A phenylalanine on a helix, flanked by leucine, alanine and tyrosine, marks the centre of this binding site. The target is a death-on-curing family toxin from a Bacteroidota type II toxin-antitoxin system, and the binder is an antibody Fv.

Target sequence: MITLDEVLQLHEKSIRDYEGSLGVRDMNLPESAVVRPLQSFGGTEFYPTPFDKAAAIIESIVRNHPFIDGNKRTGFLAGFALLYRVGLLIAADQEMAYNFVIDIASSNISFEDIGLWPQQNTQPISL

Starting design: VH: QVQLVQSGAEVKKPGASVKVSCKAFGYTFDDYFIHWVRQAPGQGLEWVGWIFPFFGFTNYAQKFQGRVTMTRDTSISTAYMELSRLRSDDTAVYYCARDISEFTNAGVFDYWGQGTMVTVSS VL: DIQMTQSPSSVSASVGDRVTIACRASQSISNDLNWYQQRPGKAPQLLIYAASTLQSGVPSRFSGSGSGTDFTLTINSLQPEDFATYYCQQSESDPYTFGGGTKLEIK

In silico complex, binder last:
Amino acid sequence: MITLDEVLQLHEKSIRDYEGSLGVRDMNLPESAVVRPLQSFGGTEFYPTPFDKAAAIIESIVRNHPFIDGNKRTGFLAGFALLYRVGLLIAADQEMAYNFVIDIASSNISFEDIGLWPQQNTQPISL
Amino acid sequence: QVQLVQSGAEVKKPGASVKVSCKAFGYTFDDYFIHWVRQAPGQGLEWVGWIFPFFGFTNYAQKFQGRVTMTRDTSISTAYMELSRLRSDDTAVYYCARDISEFTNAGVFDYWGQGTMVTVSS
Amino acid sequence: DIQMTQSPSSVSASVGDRVTIACRASQSISNDLNWYQQRPGKAPQLLIYAASTLQSGVPSRFSGSGSGTDFTLTINSLQPEDFATYYCQQSESDPYTFGGGTKLEIK
Repeated sequence: MITLDEVLQLHEKSIRDYEGSLGVRDMNLPESAVVRPLQSFGGTEFYPTPFDKAAAIIESIVRNHPFIDGNKRTGFLAGFALLYRVGLLIAADQEMAYNFVIDIASSNISFEDIGLWPQQNTQPISL
Repeated sequence: QVQLVQSGAEVKKPGASVKVSCKAFGYTFDDYFIHWVRQAPGQGLEWVGWIFPFFGFTNYAQKFQGRVTMTRDTSISTAYMELSRLRSDDTAVYYCARDISEFTNAGVFDYWGQGTMVTVSS
Repeated sequence: DIQMTQSPSSVSASVGDRVTIACRASQSISNDLNWYQQRPGKAPQLLIYAASTLQSGVPSRFSGSGSGTDFTLTINSLQPEDFATYYCQQSESDPYTFGGGTKLEIK
């Protein structure tokens, strides 16, 4: 899983060379983003697969804008790292990845389809 | 403007290790995969593996698994490839190359280092 | 692993000629086929990616075609600086594999 400290580090790296503004709009937003994939009710996880967990954190960061700048990049990289840690590598070209993130940001994709994208665009690797 | 500059030639004995460096200029080093590709004298090209400098994540061709280690130092924009337990058939020019895609692994190599000759002889 | 087979292994041609180099994959690689030029003593340089997309700065006399398993690099109006070895490479799946190369010699 991805911790709050890791997401804050991803944010800092995501704007370091791009003249964006460093900063958190409301600390509750990135905290909420990192706990969302772990949520459950009655012992049943809301996000049981790695793909669902990735969808949850990507959507939370990209759509809810916890940071002043770099939310799209930070959200995508958080999902990337989460999937890699369970042996799944995103294998999409840059245009596909950009369009995916833009669709999330503009609400042109449902949560179900956010989870489907990594199912279709990852390949297994040995860790 | 984009440039990859590699360390100099190495001569090694069988059983030794070699570590080749690749320093990047003119782009955001952390954001692009770096691939390593080798070429034995008079032969074709063979992919060794990649490192993604942002996280330090790696993936190696099965042939090299257990003998190769790829690392990076993002503070000096430098990638490294270390190959251990060298054999005479590891004699080759070793290239680093940048993936064309930012943040994703397209497997298309748009900029290459000048190459580092590694000679393994007894 | 996906095997890449290039033909011919070498070719001699004159300045102004049209040269065609073939590359075949052992299984479908869609359009994930790239072409590189390597001059003697130099690193490879990307010419074409995605089977037919010309890399920035590459002369328009170079073109690529094909999909699936059969691909072609064409050099129209061969120039003296085109003396080099040419490699195809698949980027469909790791390990990324290269063809054996085609050495182009200018008469």

All structures and binding effects described here come from a structure prediction model, not from experiments. Binder residues are labelled HC (heavy chain) or LC (light chain) and numbered sequentially along each chain. Unlabelled residues, such as that central Phe80, belong to the target.

## Mutant 1: HC 54 and 101

Q: What happens with isoleucine in place of HC Phe54 and aspartate in place of HC Ser101?

A: The mutant is predicted to bind more tightly than the starting design, and both substitutions carry forward. The isoleucine keeps the ring's contact with Leu10 but gives up Lys13 and Leu77, while the aspartate adds a hydrogen bond to the Gln94 backbone. Either could be responsible.

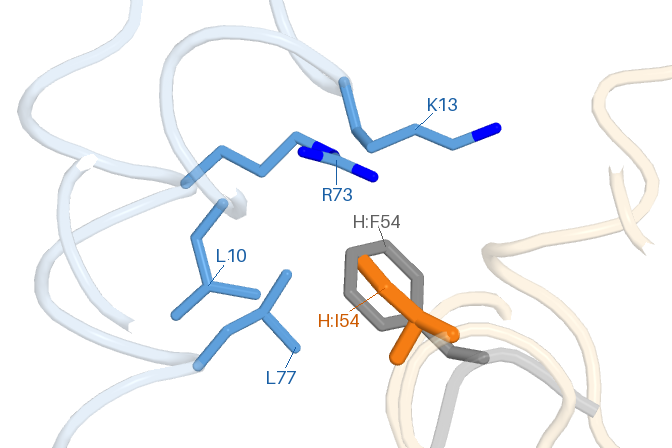
Isoleucine (orange) in place of HC Phe54 (gray), with the target's Leu10, Lys13 and Leu77 in blue. In every panel, a dashed line is a polar contact in that particular model; the text follows the consensus of the predictions, so the two can differ.

## Mutant 2: HC 31

Q: What about methionine in place of HC Asp31?

A: Binding is far more likely, by the model, and the methionine stays. The aspartate bonds with Tyr18 and Arg73 but lies near the negative Asp17. Methionine rests against Lys13 and Leu77 instead, and the pose shifts, with HC Thr28 hydrogen-bonding to Asp17. Relief of charge repulsion plausibly outweighs the lost bonds.

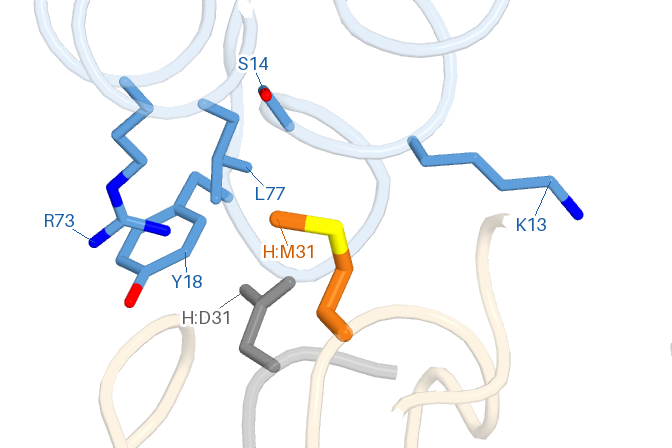
Methionine in place of HC Asp31, near Lys13, Tyr18, Arg73 and Leu77.

## Mutant 3: LC 94

Q: How does phenylalanine fare in place of LC Asp94?

A: It is predicted to bind more tightly, making this the best design so far. The aspartate only grazes Gln123, whereas the ring lies against Leu89, a natural partner for a hydrophobic side chain.

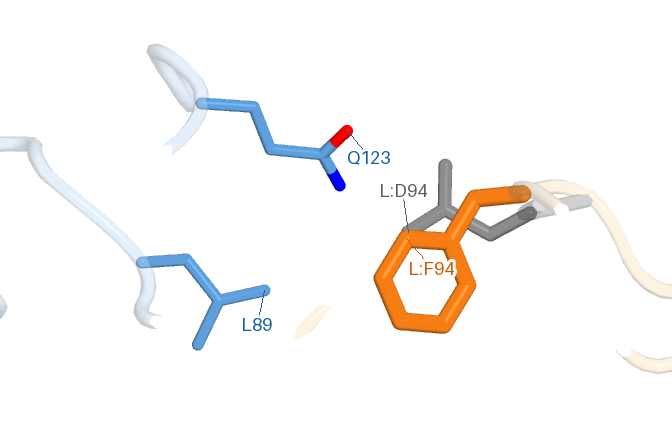
Phenylalanine in place of LC Asp94, beside Leu89 and Gln123.

## Mutant 4: HC 101 and 104

Q: What follows from phenylalanine in place of HC Asp101 and leucine in place of HC Thr104?

A: Predicted binding is far weaker, so neither is kept. Both new residues touch Gln94, but the hydrogen bonds to its backbone disappear, as does HC Glu102's bond to it. Nonpolar bulk seems a poor substitute here.

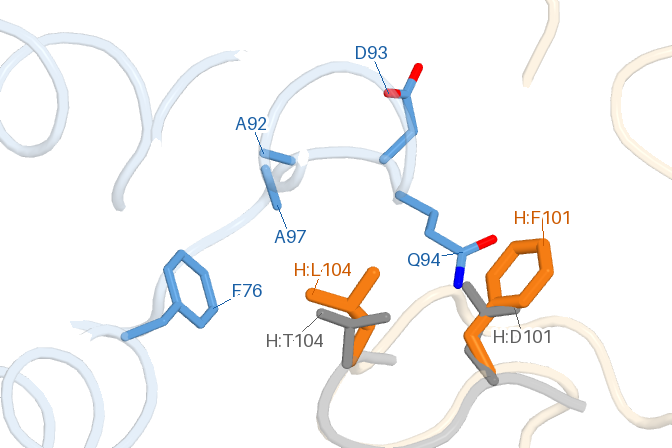
Phenylalanine and leucine in place of HC Asp101 and HC Thr104, near Phe76 and Gln94.

## Mutant 5: HC 31, 58 and 101

Q: What about aspartate in place of HC Met31, isoleucine in place of HC Thr58 and serine in place of HC Asp101?

A: This mutant is less likely to bind, by the model, and is dropped. The aspartate trades packing against Lys13 and Leu77 for bonds to Tyr18 and Arg73, and the serine loses the bond to Gln94. HC 58 still hydrogen-bonds to Tyr84 through its own backbone.

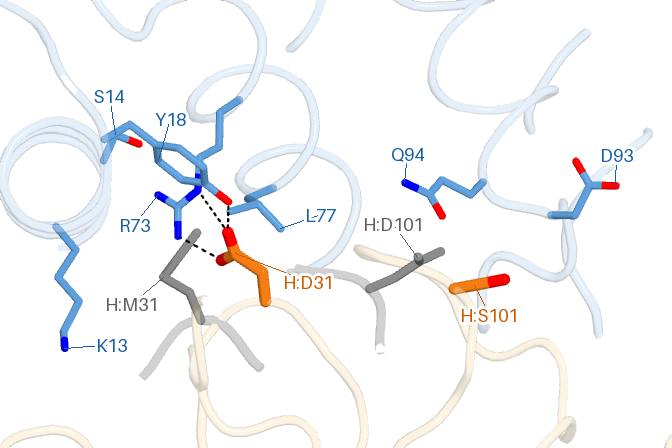
Aspartate and serine in place of HC Met31 and HC Asp101, with Tyr18, Arg73 and Gln94.

## Mutant 6: HC 31

Q: And aspartate in place of HC Met31 alone?

A: It too is predicted to bind more weakly, so methionine remains. The salt bridge to Arg73 returns, but HC Asp30 and HC Asp31 both sit near Asp17, supporting the idea of repulsion.

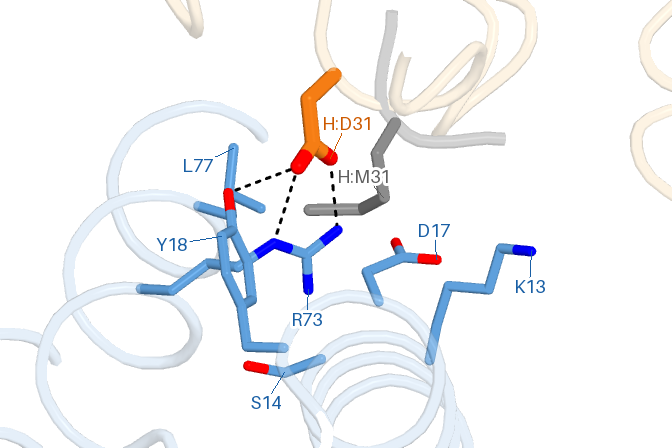
Aspartate in place of HC Met31, near Asp17, Tyr18 and Arg73.

## Mutant 7: HC 57 and 59

Q: What comes of tyrosine in place of HC Phe57 and isoleucine in place of HC Asn59?

A: Predicted binding is about unchanged, and the best design so far stands. Tyrosine preserves the ring's contacts with Phe80, Ala81 and Tyr84 and hydrogen-bonds to Arg85, while isoleucine settles against Ile125. These additions bring no evident net benefit.

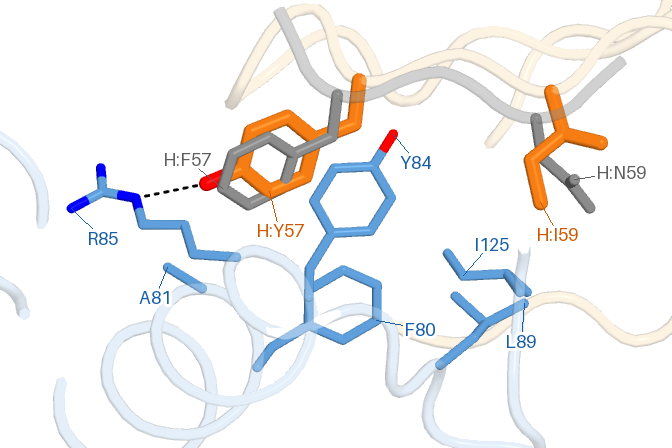
Tyrosine and isoleucine in place of HC Phe57 and HC Asn59, with Tyr84, Arg85 and Ile125.

## Mutant 8: HC 54, 55 and 104

Q: What happens with leucine in place of HC Ile54, lysine in place of HC Phe55 and isoleucine in place of HC Thr104?

A: The model rates binding far less likely, and none is kept. The original residues reach Leu10, Ala81 and Gln94, among others. The mutant cannot be placed reliably, so contacts cannot show which substitution is responsible.

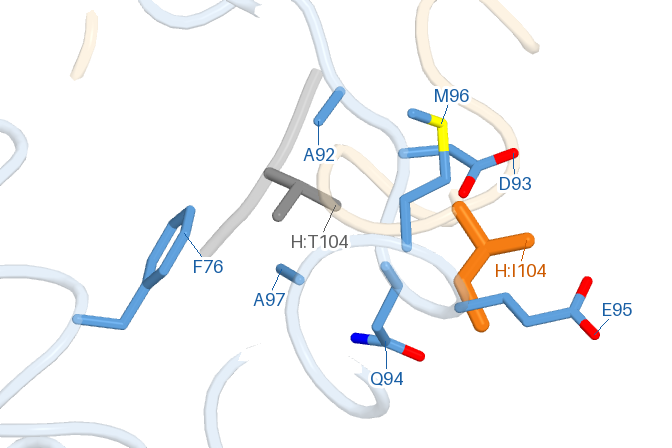
Isoleucine in place of HC Thr104, overlaid on the earlier design's pose near Asp93 and Gln94.

## Mutant 9: HC 57

Q: How does isoleucine do in place of HC Phe57?

A: It is predicted to bind far more weakly and is discarded. Isoleucine reaches Phe80 and Tyr84 but misses Ala81 and Arg85. Since tyrosine appears tolerated, this position probably needs a broad, flat ring.

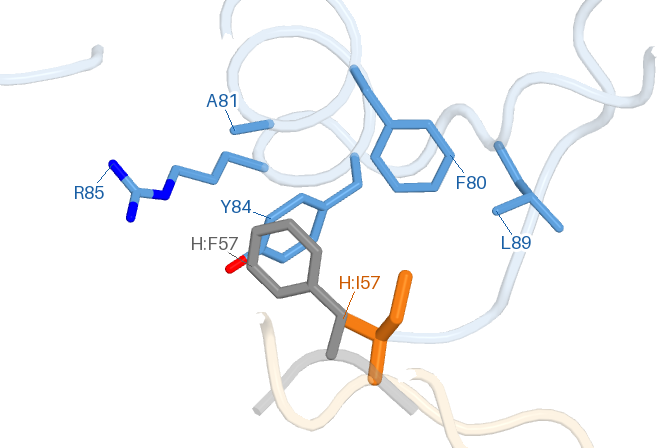
Isoleucine in place of HC Phe57, with Phe80, Ala81, Tyr84 and Arg85.

## Mutant 10: HC 31 and LC 94

Q: What about aspartate in place of HC Met31 with leucine in place of LC Phe94?

A: The pair is far less likely to bind, by the model, and is set aside. The aspartate again approaches Asp17, and leucine merely brushes Leu89. The drop exceeds that for aspartate alone, suggesting that the LC ring matters.

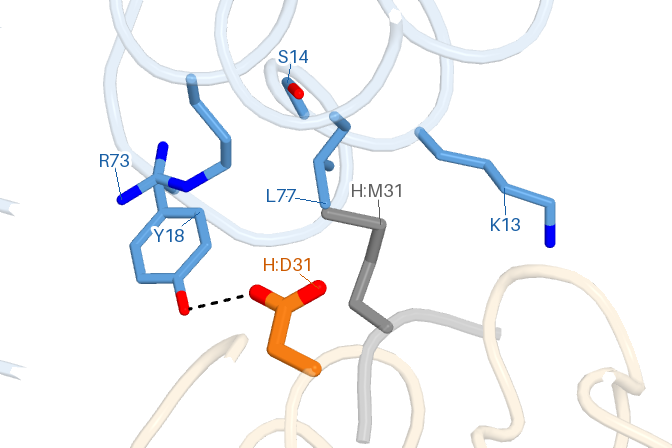
Aspartate in place of HC Met31, with Lys13, Tyr18 and Leu77.

## Mutant 11: HC 104

Q: What does arginine do in place of HC Thr104?

A: It weakens predicted binding, so threonine stays. Arginine hydrogen-bonds to the backbone at Ala92 and Asp93 instead of Gln94, and HC Asp101 and HC Glu102 also lose their bonds to Gln94. The long side chain may unsettle the loop.

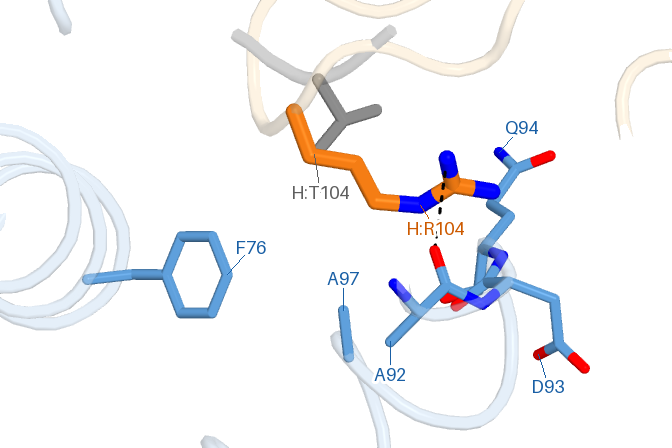
Arginine in place of HC Thr104, beside Ala92, Asp93 and Gln94.

## Mutant 12: HC 55

Q: And serine in place of HC Phe55?

A: Binding becomes far less likely, by the model, and the ring is retained. Phenylalanine contacts Glu6, Leu10 and Ala81, whereas the mutant has no dependable pose. A small polar side chain presumably cannot fill that space.

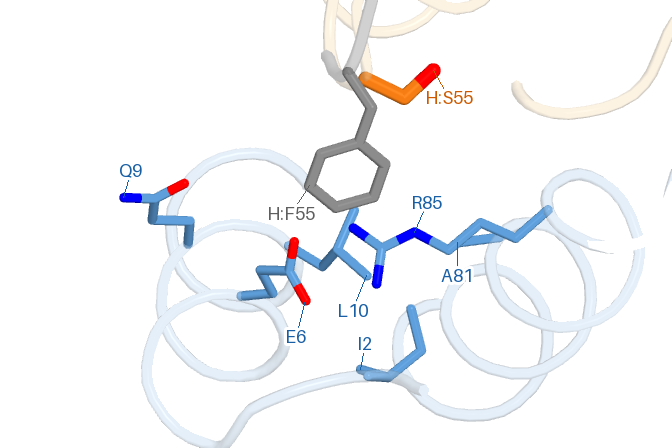
Serine in place of HC Phe55, with Glu6, Leu10 and Ala81.

## Mutant 13: HC 52 and 57

Q: What follows from lysine in place of HC Phe52 and tyrosine in place of HC Phe57?

A: The mutant is predicted to bind far more weakly and is dropped. HC Phe52 covers Leu77 and Phe80, while lysine finds no lasting contact. The tyrosine bonds to Arg85 but loses Phe80. Given mutant 7, lysine is the likelier cause, though it is not tested alone.

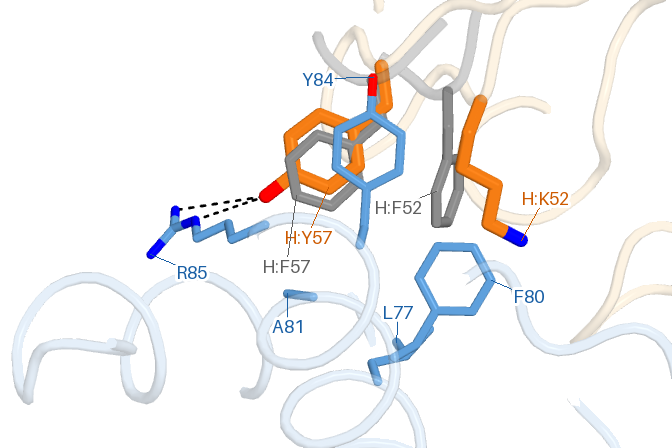
Lysine and tyrosine in place of HC Phe52 and HC Phe57, near Leu77, Phe80 and Arg85.

## Mutant 14: HC 30, 31 and 106

Q: What about glutamate in place of HC Asp30, histidine in place of HC Met31 and isoleucine in place of HC Ala106?

A: Predicted binding is tighter, and all three carry forward. Glutamate moves a salt bridge from Lys13 to Arg16. Histidine gives up Leu77 but hydrogen-bonds to the Lys13 backbone and nestles against Ser14 and Tyr18. Isoleucine reaches Asp93, which alanine does not. Their contributions cannot be separated.

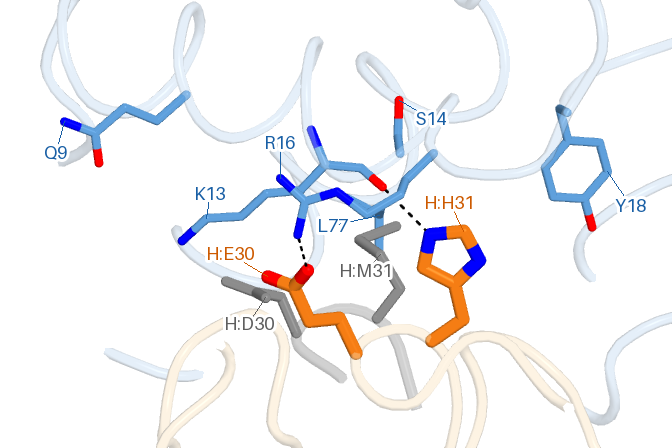
Glutamate and histidine in place of HC Asp30 and HC Met31, with Lys13, Ser14, Arg16 and Tyr18.

## Mutant 15: HC 30, 57 and 101

Q: What happens with aspartate in place of HC Glu30, threonine in place of HC Phe57 and lysine in place of HC Asp101?

A: By the model, this mutant is far less likely to bind, and it is not kept. The replaced residues engage Arg16, the Phe80 patch and Gln94, and no trustworthy pose emerges without them. Losing the ring is a plausible cause, given mutant 9, but the other substitutions may contribute.

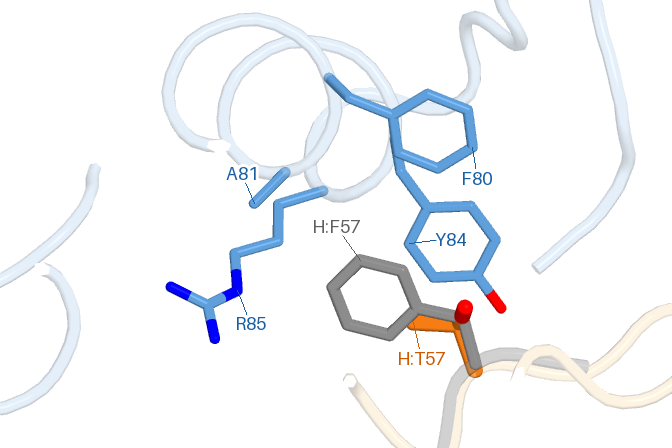
Threonine in place of HC Phe57, overlaid on the earlier design's pose near Phe80 and Tyr84.

## What the target wants

The best design overall is mutant 14, predicted to bind far more tightly than the start. It carries HC Glu30, HC His31, HC Ile54, HC Asp101, HC Ile106 and LC Phe94.

Final sequence: VH: QVQLVQSGAEVKKPGASVKVSCKAFGYTFEHYFIHWVRQAPGQGLEWVGWIFPIFGFTNYAQKFQGRVTMTRDTSISTAYMELSRLRSDDTAVYYCARDIDEFTNIGVFDYWGQGTMVTVSS VL: DIQMTQSPSSVSASVGDRVTIACRASQSISNDLNWYQQRPGKAPQLLIYAASTLQSGVPSRFSGSGSGTDFTLTINSLQPEDFATYYCQQSESFPYTFGGGTKLEIK

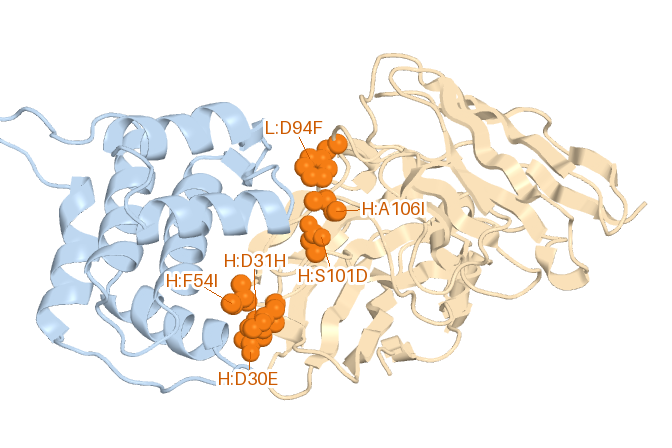
The final complex, with the target pale blue, the binder pale orange and side chains that differ from the start as orange spheres.

The predictions favor aromatic rings at HC 52, 55 and 57, covering the helical surface of Leu10, Leu77, Phe80, Ala81 and Tyr84, and another at LC 94 against Leu89. Around Gln94 they favor compact hydrogen-bonding residues, such as HC Asp101 and HC Thr104. HC 31 does better with methionine, or with histidine alongside HC Glu30 and HC Ile106.

They disfavor a negative charge at HC 31 near Asp17, smaller or charged replacements for the central rings, and bulky residues that cost the hydrogen bonds to Gln94.